An exposed β-strand poses a double problem for a binder: its backbone offers hydrogen bonds that require close alignment, while the side chains around it mix aromatic surfaces with charges of both signs. The site considered here, on a TPM domain-containing protein from unclassified Ignavibacteria, was of this kind, and its partner was an 89-residue minibinder. All structures and binding effects described were computed rather than measured.

Target sequence: MNKKFLNGFLSDDELHQIALKIKEKEFLTAGEIVVSVKEKKPFFHKGKSVFEHAVSEFKKRGIKKTRDHTGILIFILLKEREFYILADSAINDKVAENTWELVKDKMEASFREKKFCEGIIDAVDEVGTILTEHFPRKSDDTNELSDEVNIS

Starting binder: MNLSDEELEKIIEKLMELFKKKKKEGKKVTKKEQKIVDLLMKLVAAPSFPVIRGRWPDEDEDEDEVEYDVDDALASLPFLLKMLKERRQ

Predicted complex (target, then binder):
């Protein structure tokens, strides 16, 4: 990722704030939240869509987990100005039908106003609350937190 | 909401024909066409995981006249067919 390009959207302080919000929410839940911010679609995978890359990353992260598979991926491509929200079906079974559409609509509204940090933090806060309500962390859980914003 | 896998395949194949023609003519994917692709993503993925796509405009874009990249949309359709075939036992 070109650091100067990224900082046109998210400062280093803002990236840190997003990471802290993820840690805060993951502390309260057995589930995981991953935010992946990419400059653009990887060039060496010509013929693959943005959607295919998002699905690939989601499946790859699910394979590496040693916990109940209750993860959410927010996958953002800055040059394409697209994002995807992908969630494990166990989470989806616990929420209203339009839950993810509402998260998407709020993110779109914030990103339209160039409020990228606020939009990501609000999304993490909302999905984290859902995870906490339905998959709370037990006091004896030994959970390795995947709490950093993934940049590549 | 009762579209069979065969019906989904036919819709995807028709969109592939349409987008190949648009690519030859240098045309873009419309907002309505992209919404159909986004719906197909949801329907094909749904047995395994919910997925939802969002987008935001460039500073200069008129939101009502947003047009979408034909190459990316066209690339997504074979992937959707692959996912659809893989979910059958």
């Amino acid at each position: 990722m070109n650091k100067k390009f990224l900082n046109g959207f998210l400062s280093d302080d803002e990236l840190h704030q997003i990471a802290l919000k993820i840690k805060e929410k993951e502390f309260l839940t057995a589930g995981e939240i991953v935010v992946s911010v990419k400059e653009k679609k990887p060039f060496f995978h010509k013929g693959k869509s943005v959607f295919e890359h998002a699905v690939s990353e989601f499946k790859k992260r699910g394979i590496k987990k040693t916990r109940d598979h209750t993860g959410i991926l927010i996958f953002i491509l800055l040059k394409e100005r697209e994002f995807y929200i992908l969630a494990d079906s166990a989470i989806n079974d616990k929420v209203a039908e339009n839950t993810w559409e509402l998260v998407k609509d709020k993110m779109e509204a914030s990103f339209r106003e160039k409020k990228f940090c606020e939009g990501i933090i609000d999304a993490v806060d909302e999905v984290g609350t859902i995870l906490t309500e339905h998959f709370p962390r037990k006091s004896d859980d030994t959970n390795e937190l995947s709490d950093e914003v993934n940049i590549s | 909401m009762n579209l069979s896998d065969e019906e989904l395949e036919k819709i995807i194949e028709k969109l592939m024909e349409l987008f190949k023609k648009k690519k030859k003519e240098g045309k873009k994917v419309t907002k309505k066409e992209q919404k159909i692709v986004d719906l197909l993503m949801k329907l094909v993925a749904a047995p395994s995981f919910p997925v939802i796509r969002g987008r935001w405009p460039d500073e200069d874009e008129d939101e009502d006249e947003v047009e979408y990249d034909v190459d990316d949309a066209l690339a997504s359709l074979p992937f959707l067919l692959k996912m659809l075939k893989e979910r059958r036992q």

In the starting model, binder residues 49 to 56 formed a strand that paired with the target's backbone between R81 and A87. Binder M41, V51, F79, L80 and M83 gathered around the target's F51, while an acidic binder loop faced the target's R81, R112 and K114. Each mutant was compared with the parent sequence, meaning the best design up to that point, and all replacements were in the binder.

Following M41D+F79L, the complex was predicted to be far less stable. Both original side chains had rested against the target's F51, and F79 had also reached its E52 and V55. The binder shifted, leaving the aspartate hydrogen-bonded to target S49 and the leucine against target G47, and a backbone hydrogen bond to target A87 was lost. Uncovering the aromatic ring was a plausible cause, although neither replacement was isolated.

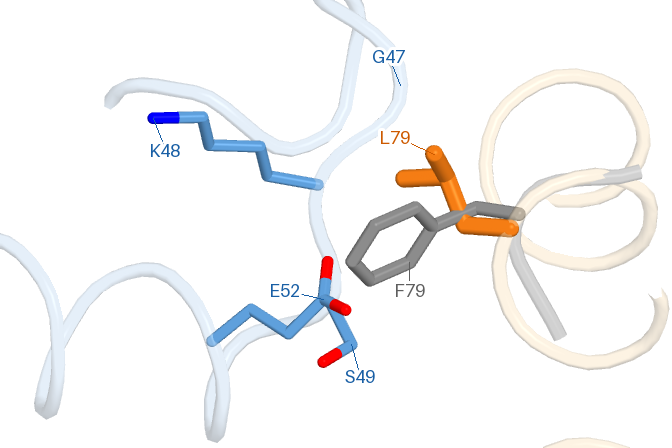
F79L near target G47, K48, S49 and E52, with the old binder laid onto the new pose, the old side chain gray, the new one orange and target residues blue. Only one of the repeated predictions is pictured each time, with dashes for its possible hydrogen bonds; some don't hold up in repeat predictions, and the text doesn't count them.

The modelled interaction of the M41L+S48K+R53Y+F79N mutant lost a great deal of strength against the parent sequence. Previously, binder M41 and F79 had met target F51, binder S48 had grazed target S89, and binder R53 had formed a salt bridge with target E82. The mutant could not be placed reliably on the target, so there were no new contacts to explain the loss.

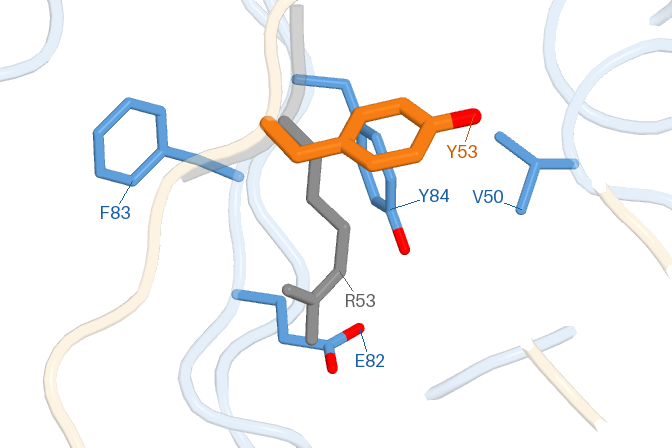
R53Y beside target V50, E82, F83 and Y84.

When the E61L+M83E mutant was set against the parent sequence, its predicted binding was worse. The leucine gave up a salt bridge to target R81, and the new glutamate abandoned the methionine's contact with target F51. Neither found a steady partner, perhaps because a hydrocarbon cannot pair with arginine and a carboxylate is poorly suited to an aromatic face.

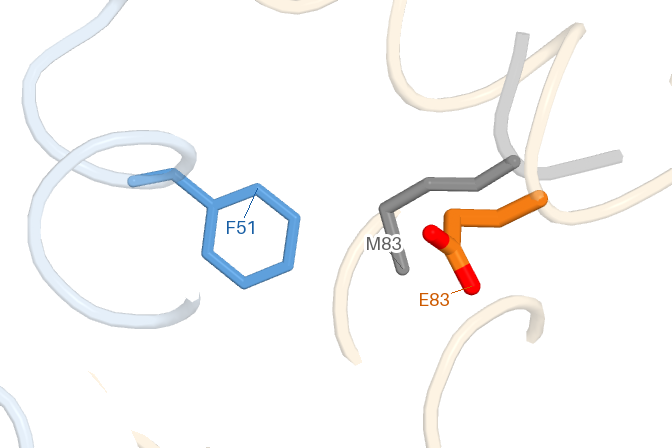
M83E with target F51.

I52V+P78K yielded a binder predicted to be tighter, and this became the parent sequence. Valine kept the isoleucine's backbone hydrogen bond to target I85 and its contacts with target I85, W100, E101 and K104. Position 78 had no steady contact before or after. Nearby, binder S76 gained a hydrogen bond to target S49, although binder M83 left target F51. Removing a proline may have eased the helix carrying these residues, but the gain could not be assigned to either replacement.

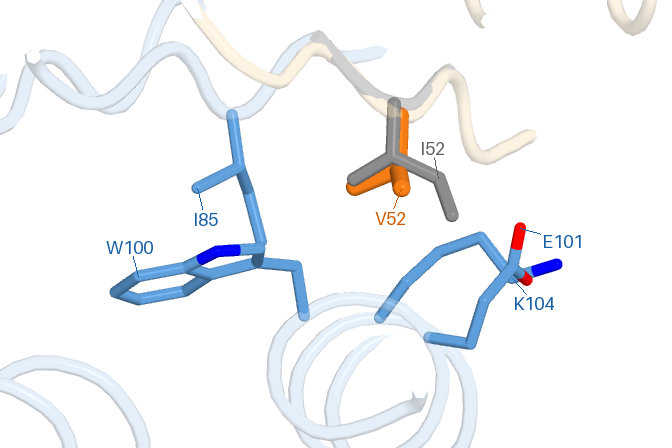
I52V among target I85, W100, E101 and K104.

V51M was expected to leave binding essentially unchanged. Methionine retained the valine's contacts with target F51 and L86 and extended to target Y84. The added contact brought no evident benefit, and the valine stayed.

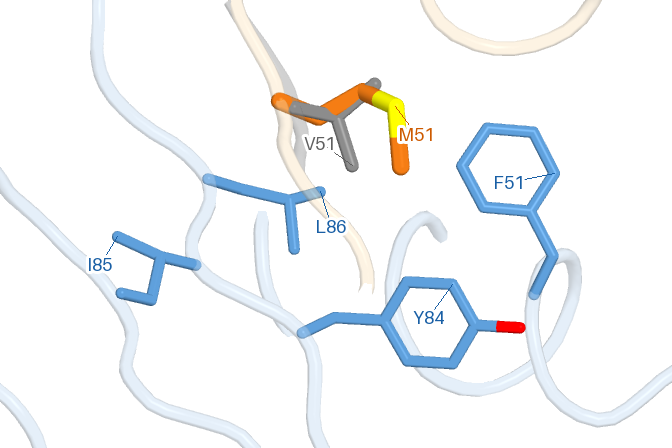
V51M beside target F51, Y84, I85 and L86.

In the P50W+V52W+A75T+F79N mutant, predicted recognition of the target was poorer. Both tryptophans preserved the strand pairing and reached target E97, but position 50 lost target W100, and binder K42 lost its salt bridge to target E101. Threonine added a contact with target G47. Asparagine kept only target E52 of the phenylalanine's partners, so lost nonpolar contact may have outweighed the additions, which included new hydrogen bonds from binder S48 to target S89.

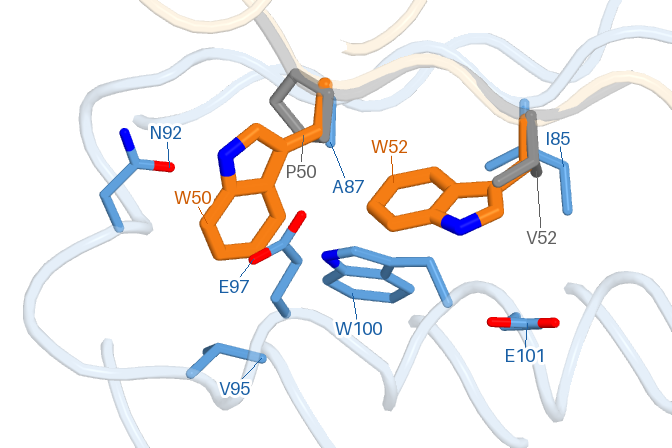
V52W and P50W near target I85, A87, N92, E97, W100 and E101.

Following R55K, the modelled complex was about equally stable, and the replacement was not kept. Lysine preserved the hydrogen bond from the binder's backbone to target E108 and added one to the backbone of target E80. Like arginine, however, it held a positive charge near target R81, so the local electrostatics probably changed little.

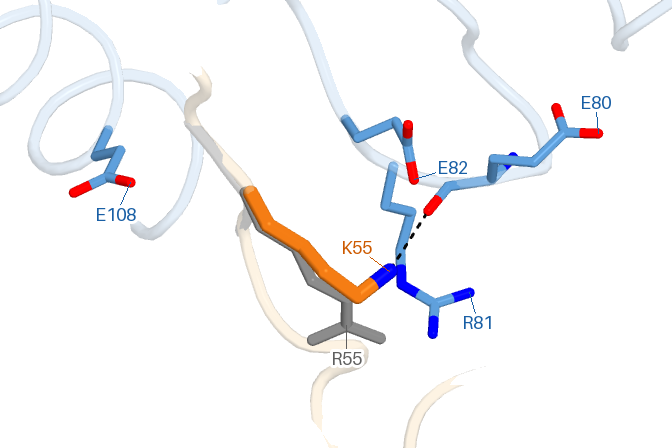
R55K with target E80, R81, E82 and E108.

The computed interaction of the F49Y+E63M+A75E+F79H mutant was far weaker than that of the parent sequence. Tyrosine stayed against target V55 and F58 but lost target L86, and histidine lost target V55. Methionine only brushed target R112, where glutamate had made a salt bridge, while the new glutamate at 75 lay near the like charge of target E52. More polar rings and poorer charge pairing may both have contributed.

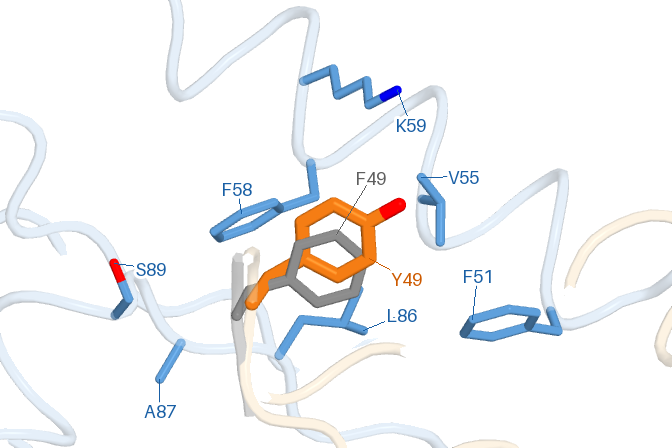
F49Y among target F51, V55, F58 and L86.

Compared with the parent sequence, the S48N+D72S mutant was predicted to bind worse. Position 48 only skimmed target S89 in either form. Binder D72, by contrast, had made a salt bridge to target K41 and a hydrogen bond to the backbone of target V50, and the short, neutral serine kept neither. The bond from binder S76 to target S49 also disappeared, making removal of the carboxylate the likelier cause.

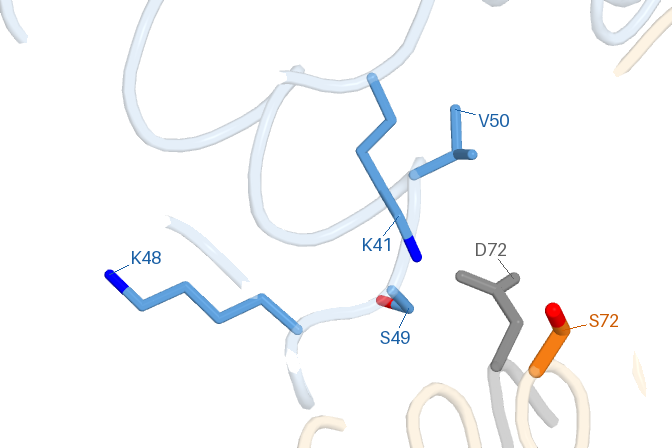
D72S near target K41, K48, S49 and V50.

M41A+P47Q yielded a looser binder in the prediction. Alanine still touched target F51, as methionine had, and glutamine lost the proline's marginal contact with target S89. These small differences explained little, although a methyl group presumably covered less of the ring than the longer side chain did.

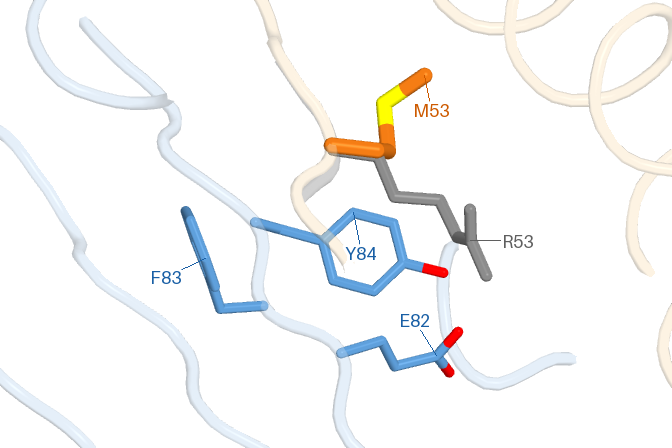
M41A with target F51 and Y84.

R53M+E61D was expected to leave binding much as it was. Methionine remained against target Y84 but could not keep the arginine's salt bridge to target E82, and the shorter acid at 61 lost its bridge to target R81. Binder R55 paired with target E82 instead, possibly compensating. The parent sequence was retained.

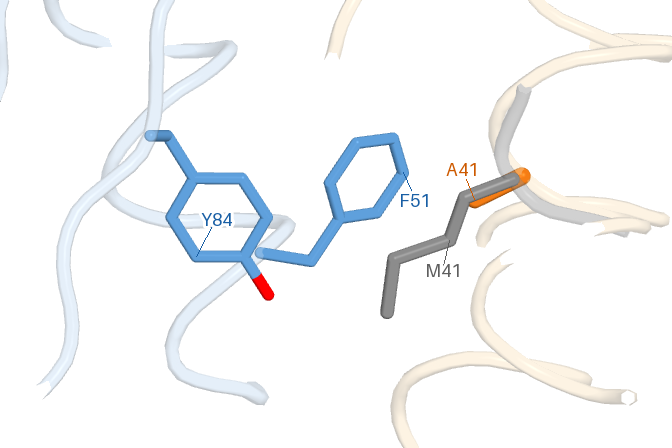
R53M beside target E82, F83 and Y84.

In the P50F mutant, predicted recognition of the target was better, and the replacement was carried forward. Phenylalanine kept the backbone hydrogen bond to target A87 and, like proline, lay against target N92 and W100. Binder S48 gained a backbone hydrogen bond with target S89, and binder M41 reached target Y84. The benefit of this single replacement may have come from setting an aromatic ring against tryptophan, from longer strand pairing, or from both.

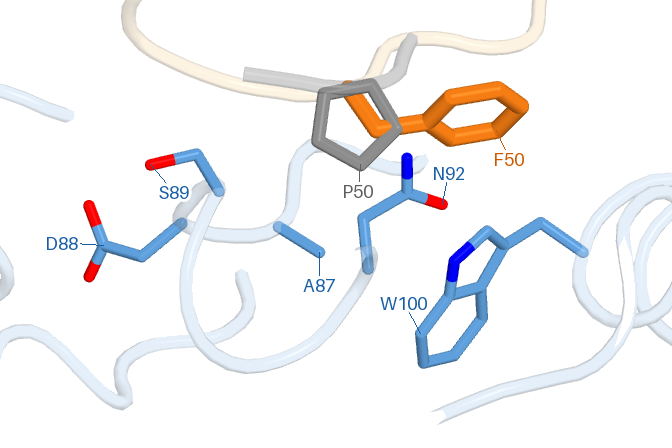
P50F among target A87, D88, S89, N92 and W100.

Following R55Y, the complex was computed to be about as stable as before. Tyrosine removed the like charge near target R81, leaned against that residue and hydrogen-bonded to it, while the backbone bond to target E108 persisted. Binder W56 gained target R112 but lost target I76. The apparently better chemistry gave no clear advantage, and the parent sequence stood.

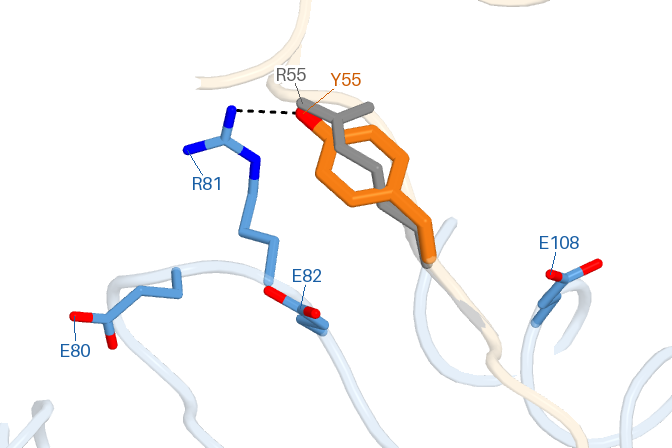
R55Y with target E80, R81, E82 and E108.

The modelled interaction of the M41K+V51P+R55Y+E63P mutant gained strength over the parent sequence, and all four replacements were adopted. Lysine lay along target F51 and hydrogen-bonded to target Y84, which methionine had merely touched, an arrangement suited to a long chain with a polar tip. Proline at 51 kept target F51 but lost L86, and proline at 63 rested against target R112 in place of a salt bridge. Tyrosine again engaged target R81. Since R55Y alone had been neutral, the gain presumably required at least one of the other replacements.

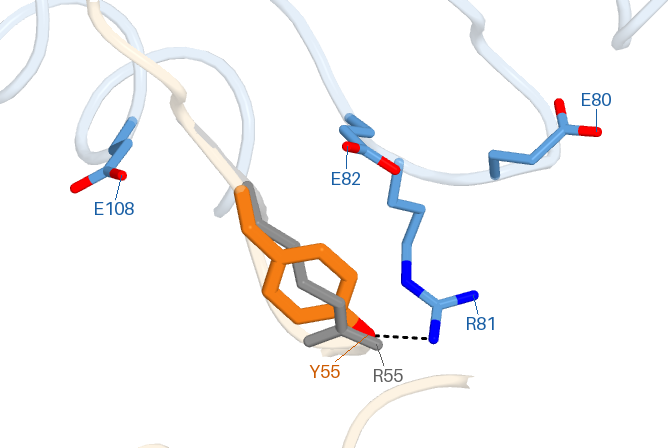
R55Y in the combined mutant, beside target E80, R81, E82 and E108.

When the F79Y mutant was weighed against the parent sequence, its predicted binding was equivalent. Tyrosine met target F51, E52 and V55 just as phenylalanine had, suggesting that the ring supplied the contact and the hydroxyl added little. Phenylalanine was retained.

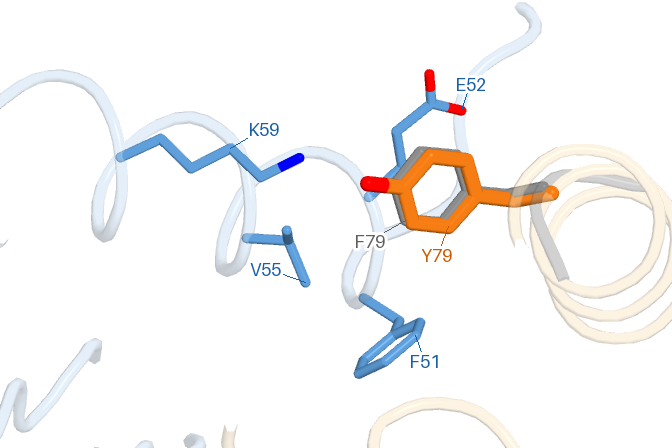
F79Y near target F51, E52, V55 and K59.

The best design overall carried M41K+P50F+V51P+I52V+R55Y+E63P+P78K. It was predicted to bind far better than the starting binder, with a confidently modelled interface.

Final binder: MNLSDEELEKIIEKLMELFKKKKKEGKKVTKKEQKIVDLLKKLVAAPSFFPVRGYWPDEDEDPDEVEYDVDDALASLKFLLKMLKERRQ

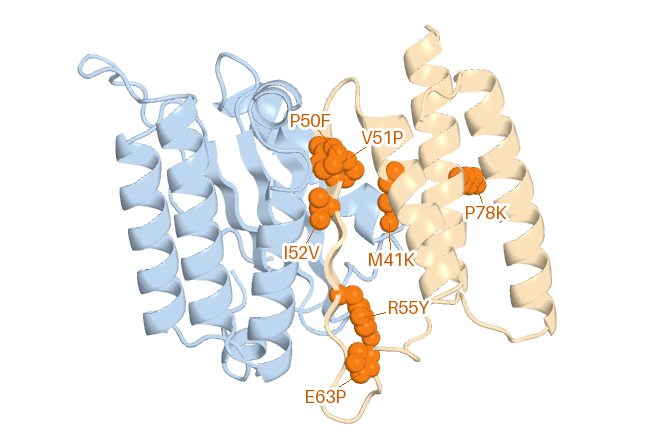
The whole final complex, with the target pale blue, the binder pale orange and side chains that differ from the start as orange spheres.

The predictions favored a binder strand paired with the target's backbone from R81 to S89, through binder positions 48, 50, 52, 54 and 56. Phenylalanine at 50, against target W100, was the only improvement traced to a single replacement. Valine at 52 suited the neighboring surface, and binder W56 occupied a broad site including target F83, F111 and F116, though it was never varied.

Around the target's F51 and V55, the models favored nonpolar cover from the binder: phenylalanine at 49, phenylalanine or tyrosine at 79, and a long side chain such as lysine or methionine at 41. An aspartate at binder position 72, facing target K41, appeared worth keeping, whereas the salt bridges from binder positions 53, 61 and 63 could be given up in some combinations. The changes to avoid, all inferred from mutants with several replacements, were shortening 41, putting a smaller side chain at 79, removing the acid at 72, and introducing acids at 41, 75 or 83, close to the target's F51 and E52.